# Shaping a helical minibinder against an SRPBCC protein

The target, an SRPBCC family protein from Halosimplex: MRAAISRVVHASPETVAERLTPRAVVEAEGRFAVKDVSVEGDRTVVTAWPSGHPFATRFAFEDRPDGFAYWRLSEARPFVTAETTVTLVPEGDGERTRVEVASEVETAVPLPLVERAAARRRRRDIERLVARLDEIVH

The starting binder, 84 residues long: SLEQDLDIFERVLDEVIRRREARLADGEIAEEEAADAAAEAPIFRKQRRTIRRIKRANAAGGTSDATILRKFKKLIDDFLDVLL

In silico complex, binder last:
């Protein structure tokens, strides 16, 4: 199941790429407080605390040719996964950027209530990220 | 059915817990991954206690289906907070 939102911001792709950091992304989704950011080889790992829970979770960020992708780290292959891709498309004479955010949600839980709740959560998360893009890049 | 869905969710929690406990028993995983599994397992164990409580209330017949479903949806949200 896929959720996708795009928005044009009045900043160059270079400025967006510089400002839309892994920390900024995790904070803008609005469910986490960032505890730590570390570079681990080709990945940037964001450690964050979910609101209302006493444990940390981790996100991996990897570069892509025209943006980046991120997902929660889990070695036990969780029954619910989401990979999110952010693509930066130049517009105008390079003074604007179309920021495309797409999240693929996979569930292995055979319950429609869980599937629908997972999809709804990811859509709301990326909606919050997109709503905060102007604040992040300006 | 609601009863079947509750049973399925309990089995999912059992498997999620089993995977974390197996990671903790595996001496070859990274220390950071072991810490994640150790922090998560108690959370899922609490959720398993909650689903068992919901199942008992449902079986007893004194709690409306609407109340059972509301509690189940809350538990699903808590579950997804950990995983999603």
């Amino acid at each position: 199941m896929r959720a996708a939102i795009s928005r044009v911001v009045h900043a160059s792709p270079e400025t967006v790429a510089e400002r839309l950091t892994p920390r900024a992304v995790v904070e803008a989704e609005g469910r986490f407080a960032v505890k730590d950011v570390s570079v681990e080889g080709d990945r940037t790992v964001v450690t964050a605390w979910p609101s209302g829970h006493p444990f940390a979770t981790r996100f991996a960020f990897e570069d892509r040719p025209d943006g980046f992708a991120y997902w929660r780290l889990s070695e036990a292959r969780p029954f619910v996964t989401a990979e999110t891709t952010v693509t930066l498309v130049p517009e105008g004479d390079g003074e604007r950027t179309r920021v495309e955010v797409a999240s693929e949600v996979e569930t292995a839980v055979p319950l429609p209530l869980v599937e629908r709740a997972a999809a709804r959560r990811r859509r709301r998360d990326i909606e919050r990220l997109v709503a905060r893009l102007d604040e992040i890049v300006h | 059915s609601l009863e079947q869905d509750l049973d399925i969710f309990e089995r999912v929690l059992d498997e999620v817990i089993r995977r974390r406990e197996a990671r903790l028993a595996d001496g070859e995983i990274a220390e950071e991954e072991a810490a994640d599994a150790a922090a998560e397992a108690p959370i899922f164990r609490k959720q398993r206690r909650t689903i068992r409580r919901i199942k008992r209330a449902n079986a007893a017949g004194g709690t409306s289906d609407a109340t059972i479903l509301r509690k189940f949806k809350k538990l699903i949200d808590d579950f997804l907070d950990v995983l999603l």

The site combines a nonpolar stretch of the target (F79, V80 and V109 to A118), a loop carrying H53 to A56, and charged residues including R31, R58, E75 and R121. The binder meets it with three helices. All structures and outcomes here are model predictions, and none has been measured. Each mutant is built on the best design so far and compared with it.

## Helix 2 near target R58

The first change is E32A. Binder E32 lies against target R58 and forms a salt bridge with it. Predicted binding is essentially unchanged. Alanine only grazes R58, so this bridge seems to contribute little, and the starting design stays.

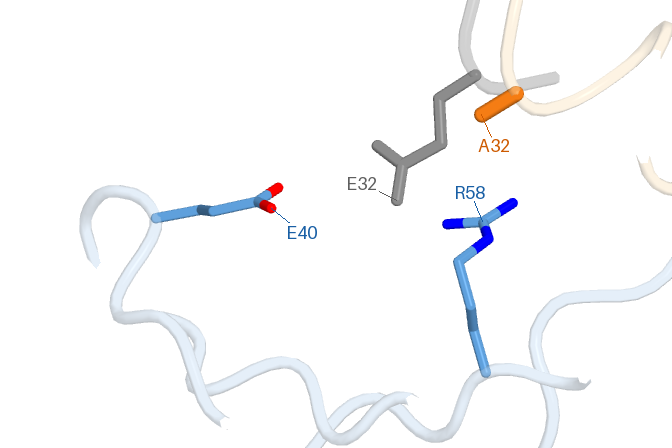
E32A beside target E40 and R58, with the old side chain gray, the new one orange and target residues blue. Each close-up shows one of several predicted models, with close polar atoms joined by dashes; only those that persist from model to model count as bonds in the text.

Next door, E33P replaces a glutamate that presses against target E75, a like charge. The calculation has no preference. Proline makes no lasting target contact and binder D36 loses its bridge to target R58, so any relief from repulsion may be offset.

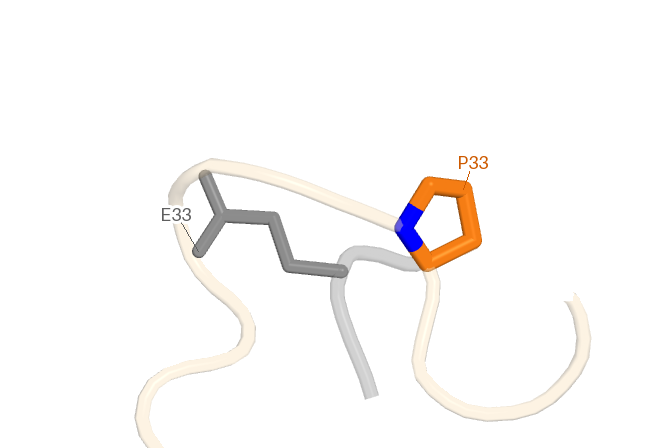
E33P, with the old binder overlaid on the new pose and no target residue near enough to draw.

## The faces of helices 1 and 3

In E15F+I76F, the original E15 of helix 1 touches target F79, and I76 of helix 3 rests on target L113 and V114. The pair is predicted to impair binding severely. F15 still meets target F79, while F76 shifts to target V114 and A117, and helix 1 loses several contacts with target P110 and L111. The added bulk may pry it away, though neither change is tested alone.

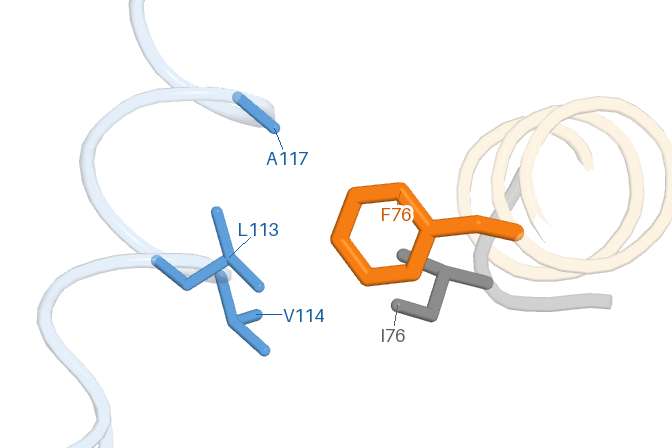
I76F with target L113, V114 and A117.

R23E+D81Y alters R23, which touches target E75, and D81, which forms salt bridges with target R31 and R121 and lies against H53. The predicted effect is neutral. E23 hardly reaches E75. Y81 gives up the bridges but packs against target S51, H53 and R121 and hydrogen-bonds to the S51 backbone, which may compensate.

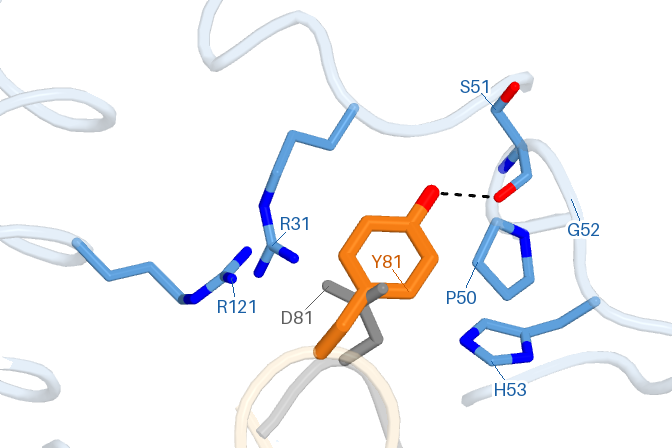
D81Y among target R31, P50, S51, G52, H53 and R121.

## Helix 2 and the loop around target F55

E32Q swaps the glutamate bridging to target R58 for an amide. By the model, this mutant is about as likely to bind as the start. Like alanine, glutamine just brushes R58, again suggesting a dispensable bridge.

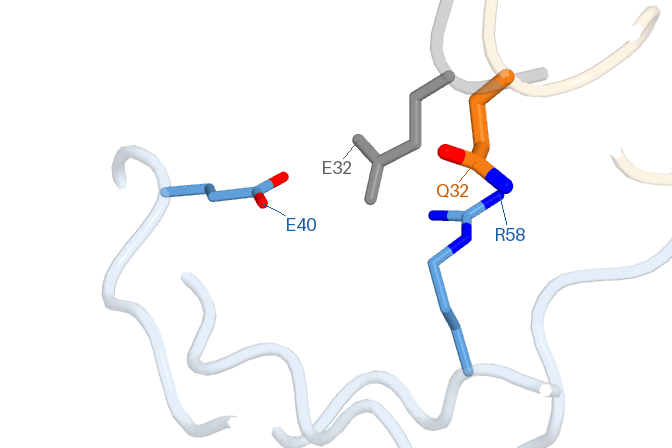
E32Q with target E40 and R58.

D36N makes the same kind of swap at D36, another salt-bridge partner of target R58. It is predicted to stabilize the complex and becomes the best design so far. Asparagine can donate a hydrogen bond, which a charged aspartate cannot, and N36 bonds to the backbone of target A56. Binder E32 lets go of R58, the E33 repulsion with target E75 disappears, and binder R19 and R20 gain salt bridges to E75. The new bond probably helps seat the binder in this better-matched pose.

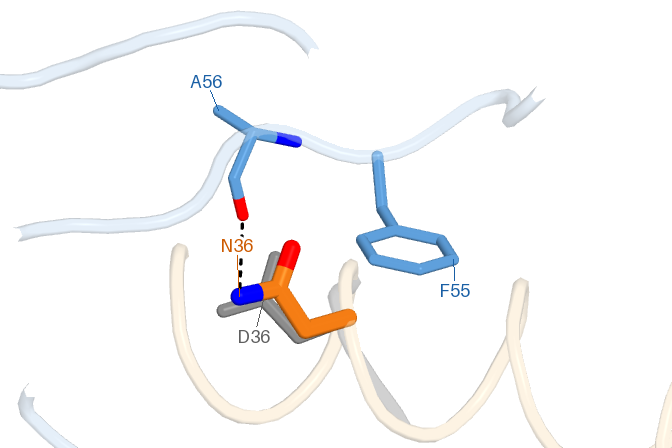
D36N with target F55 and A56, the old binder overlaid on the new pose.

E32D shortens a side chain that now only skims target A56 and R58. The calculation disfavors it. D32 still just grazes R58, which explains little. The cost may lie elsewhere: binder R19 and R20 lose their bridges to target E75, and binder E33 approaches it again.

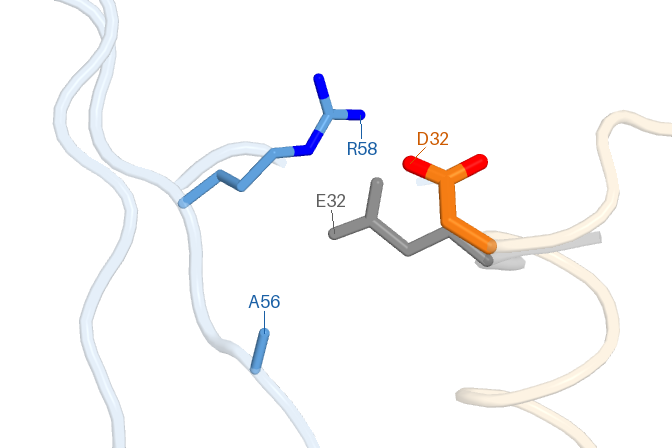
D32 replacing E32 near target A56 and R58.

E40I+V82W changes two binder residues that lie on target F55, with V82 also bonding through its backbone to target R72. The predicted effect is negative. Both replacements keep those contacts, and W82 adds target H53 and P54. However, binder A39 leaves F55 and R19 loses its bridge to target E75, so the extra bulk may displace neighbors.

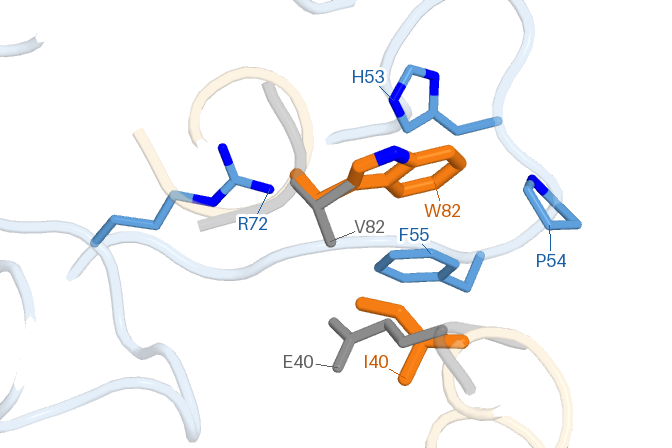
V82W and E40I around target H53, P54, F55 and R72.

## The nonpolar patch and its charged rim

I8Y+R23Y puts tyrosines at both ends of helix 1, where I8 touches target P110 and L111 and R23 now bridges to target E75. This mutant is less likely to bind, by the model. Y8 adds target V109, and Y23 hydrogen-bonds to E75, but binder R19 and R20 lose their E75 bridges too. The new contacts seem a poor trade for charge pairing.

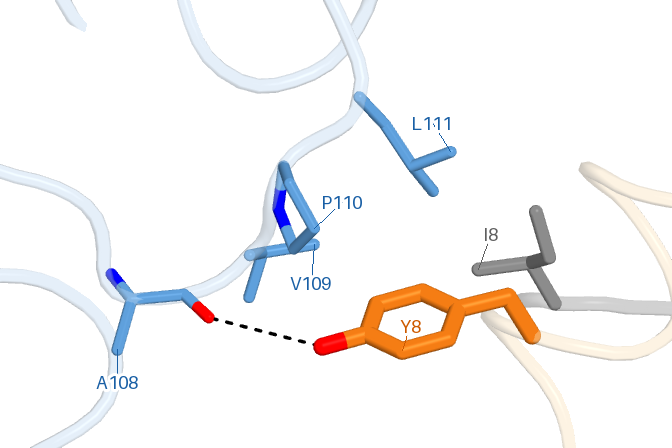
I8Y with target A108, V109, P110 and L111.

L80M changes a helix 3 leucine nestled among target V80, A117, A118 and R121. It is predicted to destabilize the complex greatly. Methionine trades A117 for V114, and salt bridges from binder R19, R20 and D77 disappear. Leucine's compact, branched shape probably fits this hollow better than a long, flexible chain.

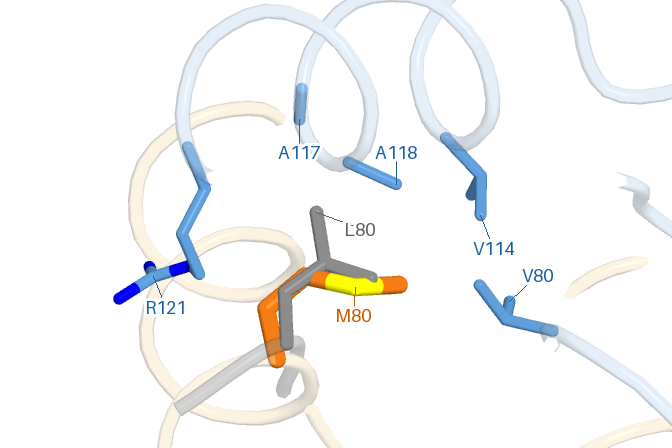
L80M amid target V80, V114, A117, A118 and R121.

At the C-terminus, L84Q replaces a leucine lying against target V80, A118, R121 and R122. The model predicts impaired binding. Glutamine leaves that pocket for target R31 and a backbone bond to R72. A polar amide is probably ill suited to a space lined by nonpolar residues and arginine stems.

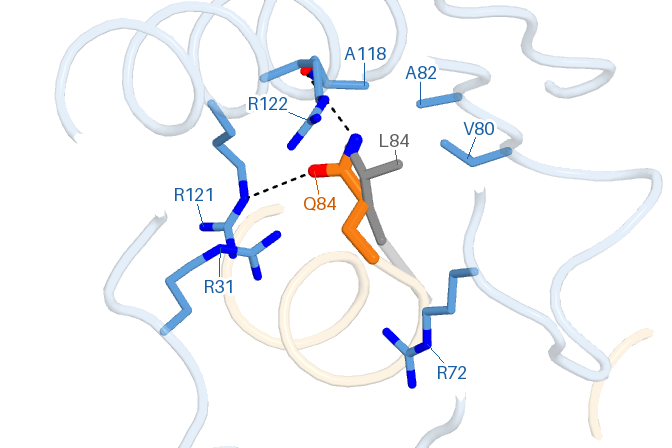
L84Q with target R31, R72, V80, A82, A118, R121 and R122.

R23Y+F79D replaces R23, a salt-bridge partner of target E75, and the binder's own F79, which has no lasting target contact. The calculation strongly disfavors the pair. Y23 touches target E75 and A76, D79 makes no stable contact, and helix 1 rearranges over target V109 to L111. Binder F79 may support the helix bundle, where a charge would be costly, but its share of the loss is not isolated.

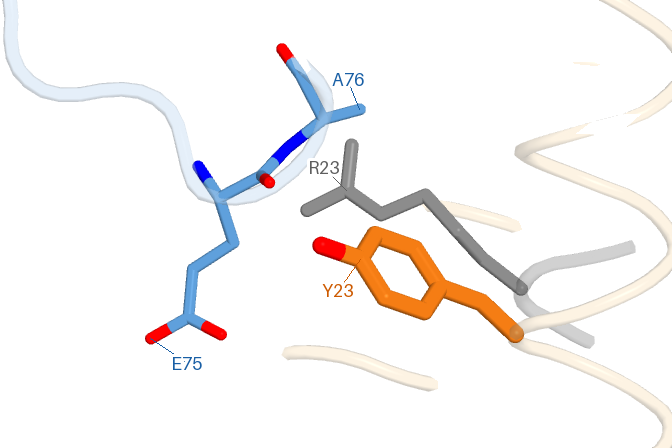
R23Y with target E75 and A76.

In F9L+K73N, binder F9 starts out covering target L111 and V114, while K73 only skims target L113. The predicted effect is negative. L9 barely reaches L111, N73 remains marginal, and binder R19 and R20 lose their bridges to target E75. The smaller residue at position 9 plausibly leaves a gap, although K73N may contribute.

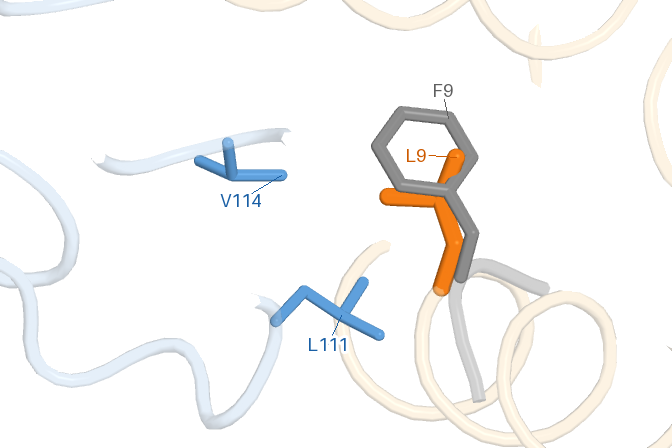
F9L with target L111 and V114.

## Helix 3 and its neighbors

A57L+F79W enlarges two binder residues, in helices 2 and 3, that have no consistent contact with the target. The pair is predicted to improve binding, and both changes join D36N in the best design so far. L57 remains out of contact, whereas W79 reaches target F79 and V80, and binder L83 gains a backbone bond to target R72. The larger ring probably fills spare room, though L57 could help by steadying the fold.

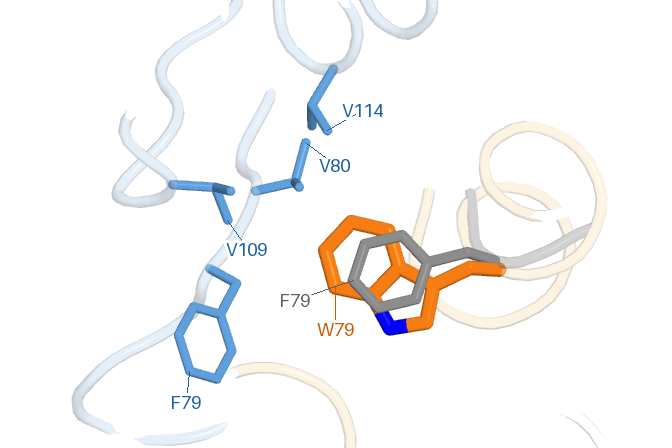
F79W with target F79, V80, V109 and V114.

N36H+D81E changes N36, which touches target F55 and bonds to the A56 backbone, and D81, which bridges to target R31 and R121 and hydrogen-bonds to H53. By the model, binding becomes less likely. H36 keeps F55 but loses the A56 bond, and E81 keeps its bridges but loses the H53 bond. The helix 1 arginines also release their bridges to target E75. Either change could be upsetting the polar geometry.

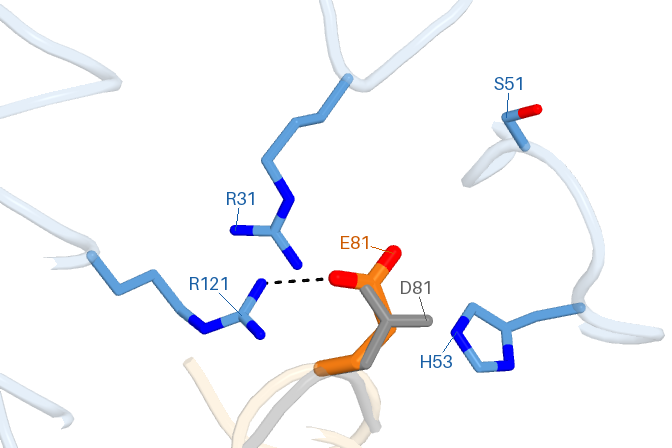
D81E with target R31, S51, H53 and R121.

E15D+I76L makes conservative swaps at E15, on target F79, and I76, on target L113 and V114. It is predicted to destabilize the complex. Both new residues keep the same partners, so their contacts offer little explanation. Binder F9 does lose target V114, suggesting a subtle packing shift.

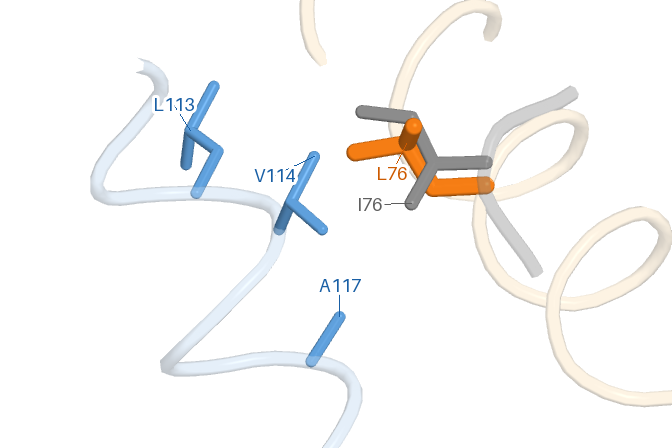
I76L with target L113, V114 and A117.

## The whole interface

The best design overall is D36N+A57L+F79W, which the model finds far more likely to bind than the start, with a confidently predicted interface: SLEQDLDIFERVLDEVIRRREARLADGEIAEEEAANAAAEAPIFRKQRRTIRRIKRLNAAGGTSDATILRKFKKLIDDWLDVLL

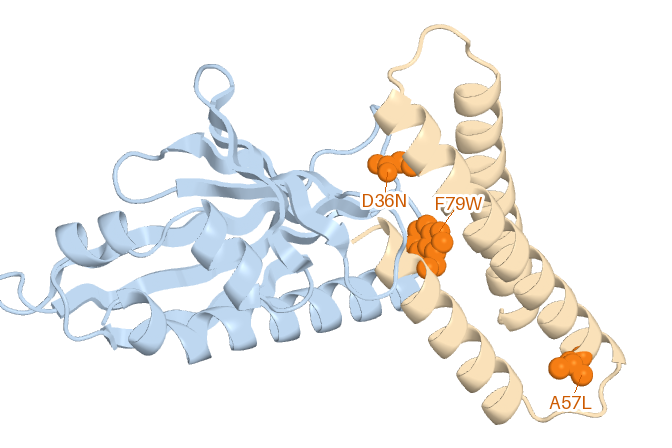
The final complex, with the target pale blue, the binder pale orange and side chains that differ from the start as orange spheres.

The predictions favor a closely fitted nonpolar center. Binder I8, F9, V12 and I76 cover target V109 to V114, and leucines at 80 and 84 sit beside target V80 and A118. They also favor tryptophan at binder position 79, at least together with L57.

Around that center, the preferred design has asparagine at 36 to bond with the target A56 backbone, and arginines at 19, 20 and 23 facing target E75. Binder D81 pairs with target R31 and R121, though tyrosine was tolerated there alongside R23E. Salt bridges to target R58 appear unnecessary.

The calculations argue against methionine at 80, glutamine at 84 and aspartate at 32. On the weaker evidence of paired changes, they also discourage a charge at 79, a smaller residue at 9, and bulky rings at 8, 76 or 82.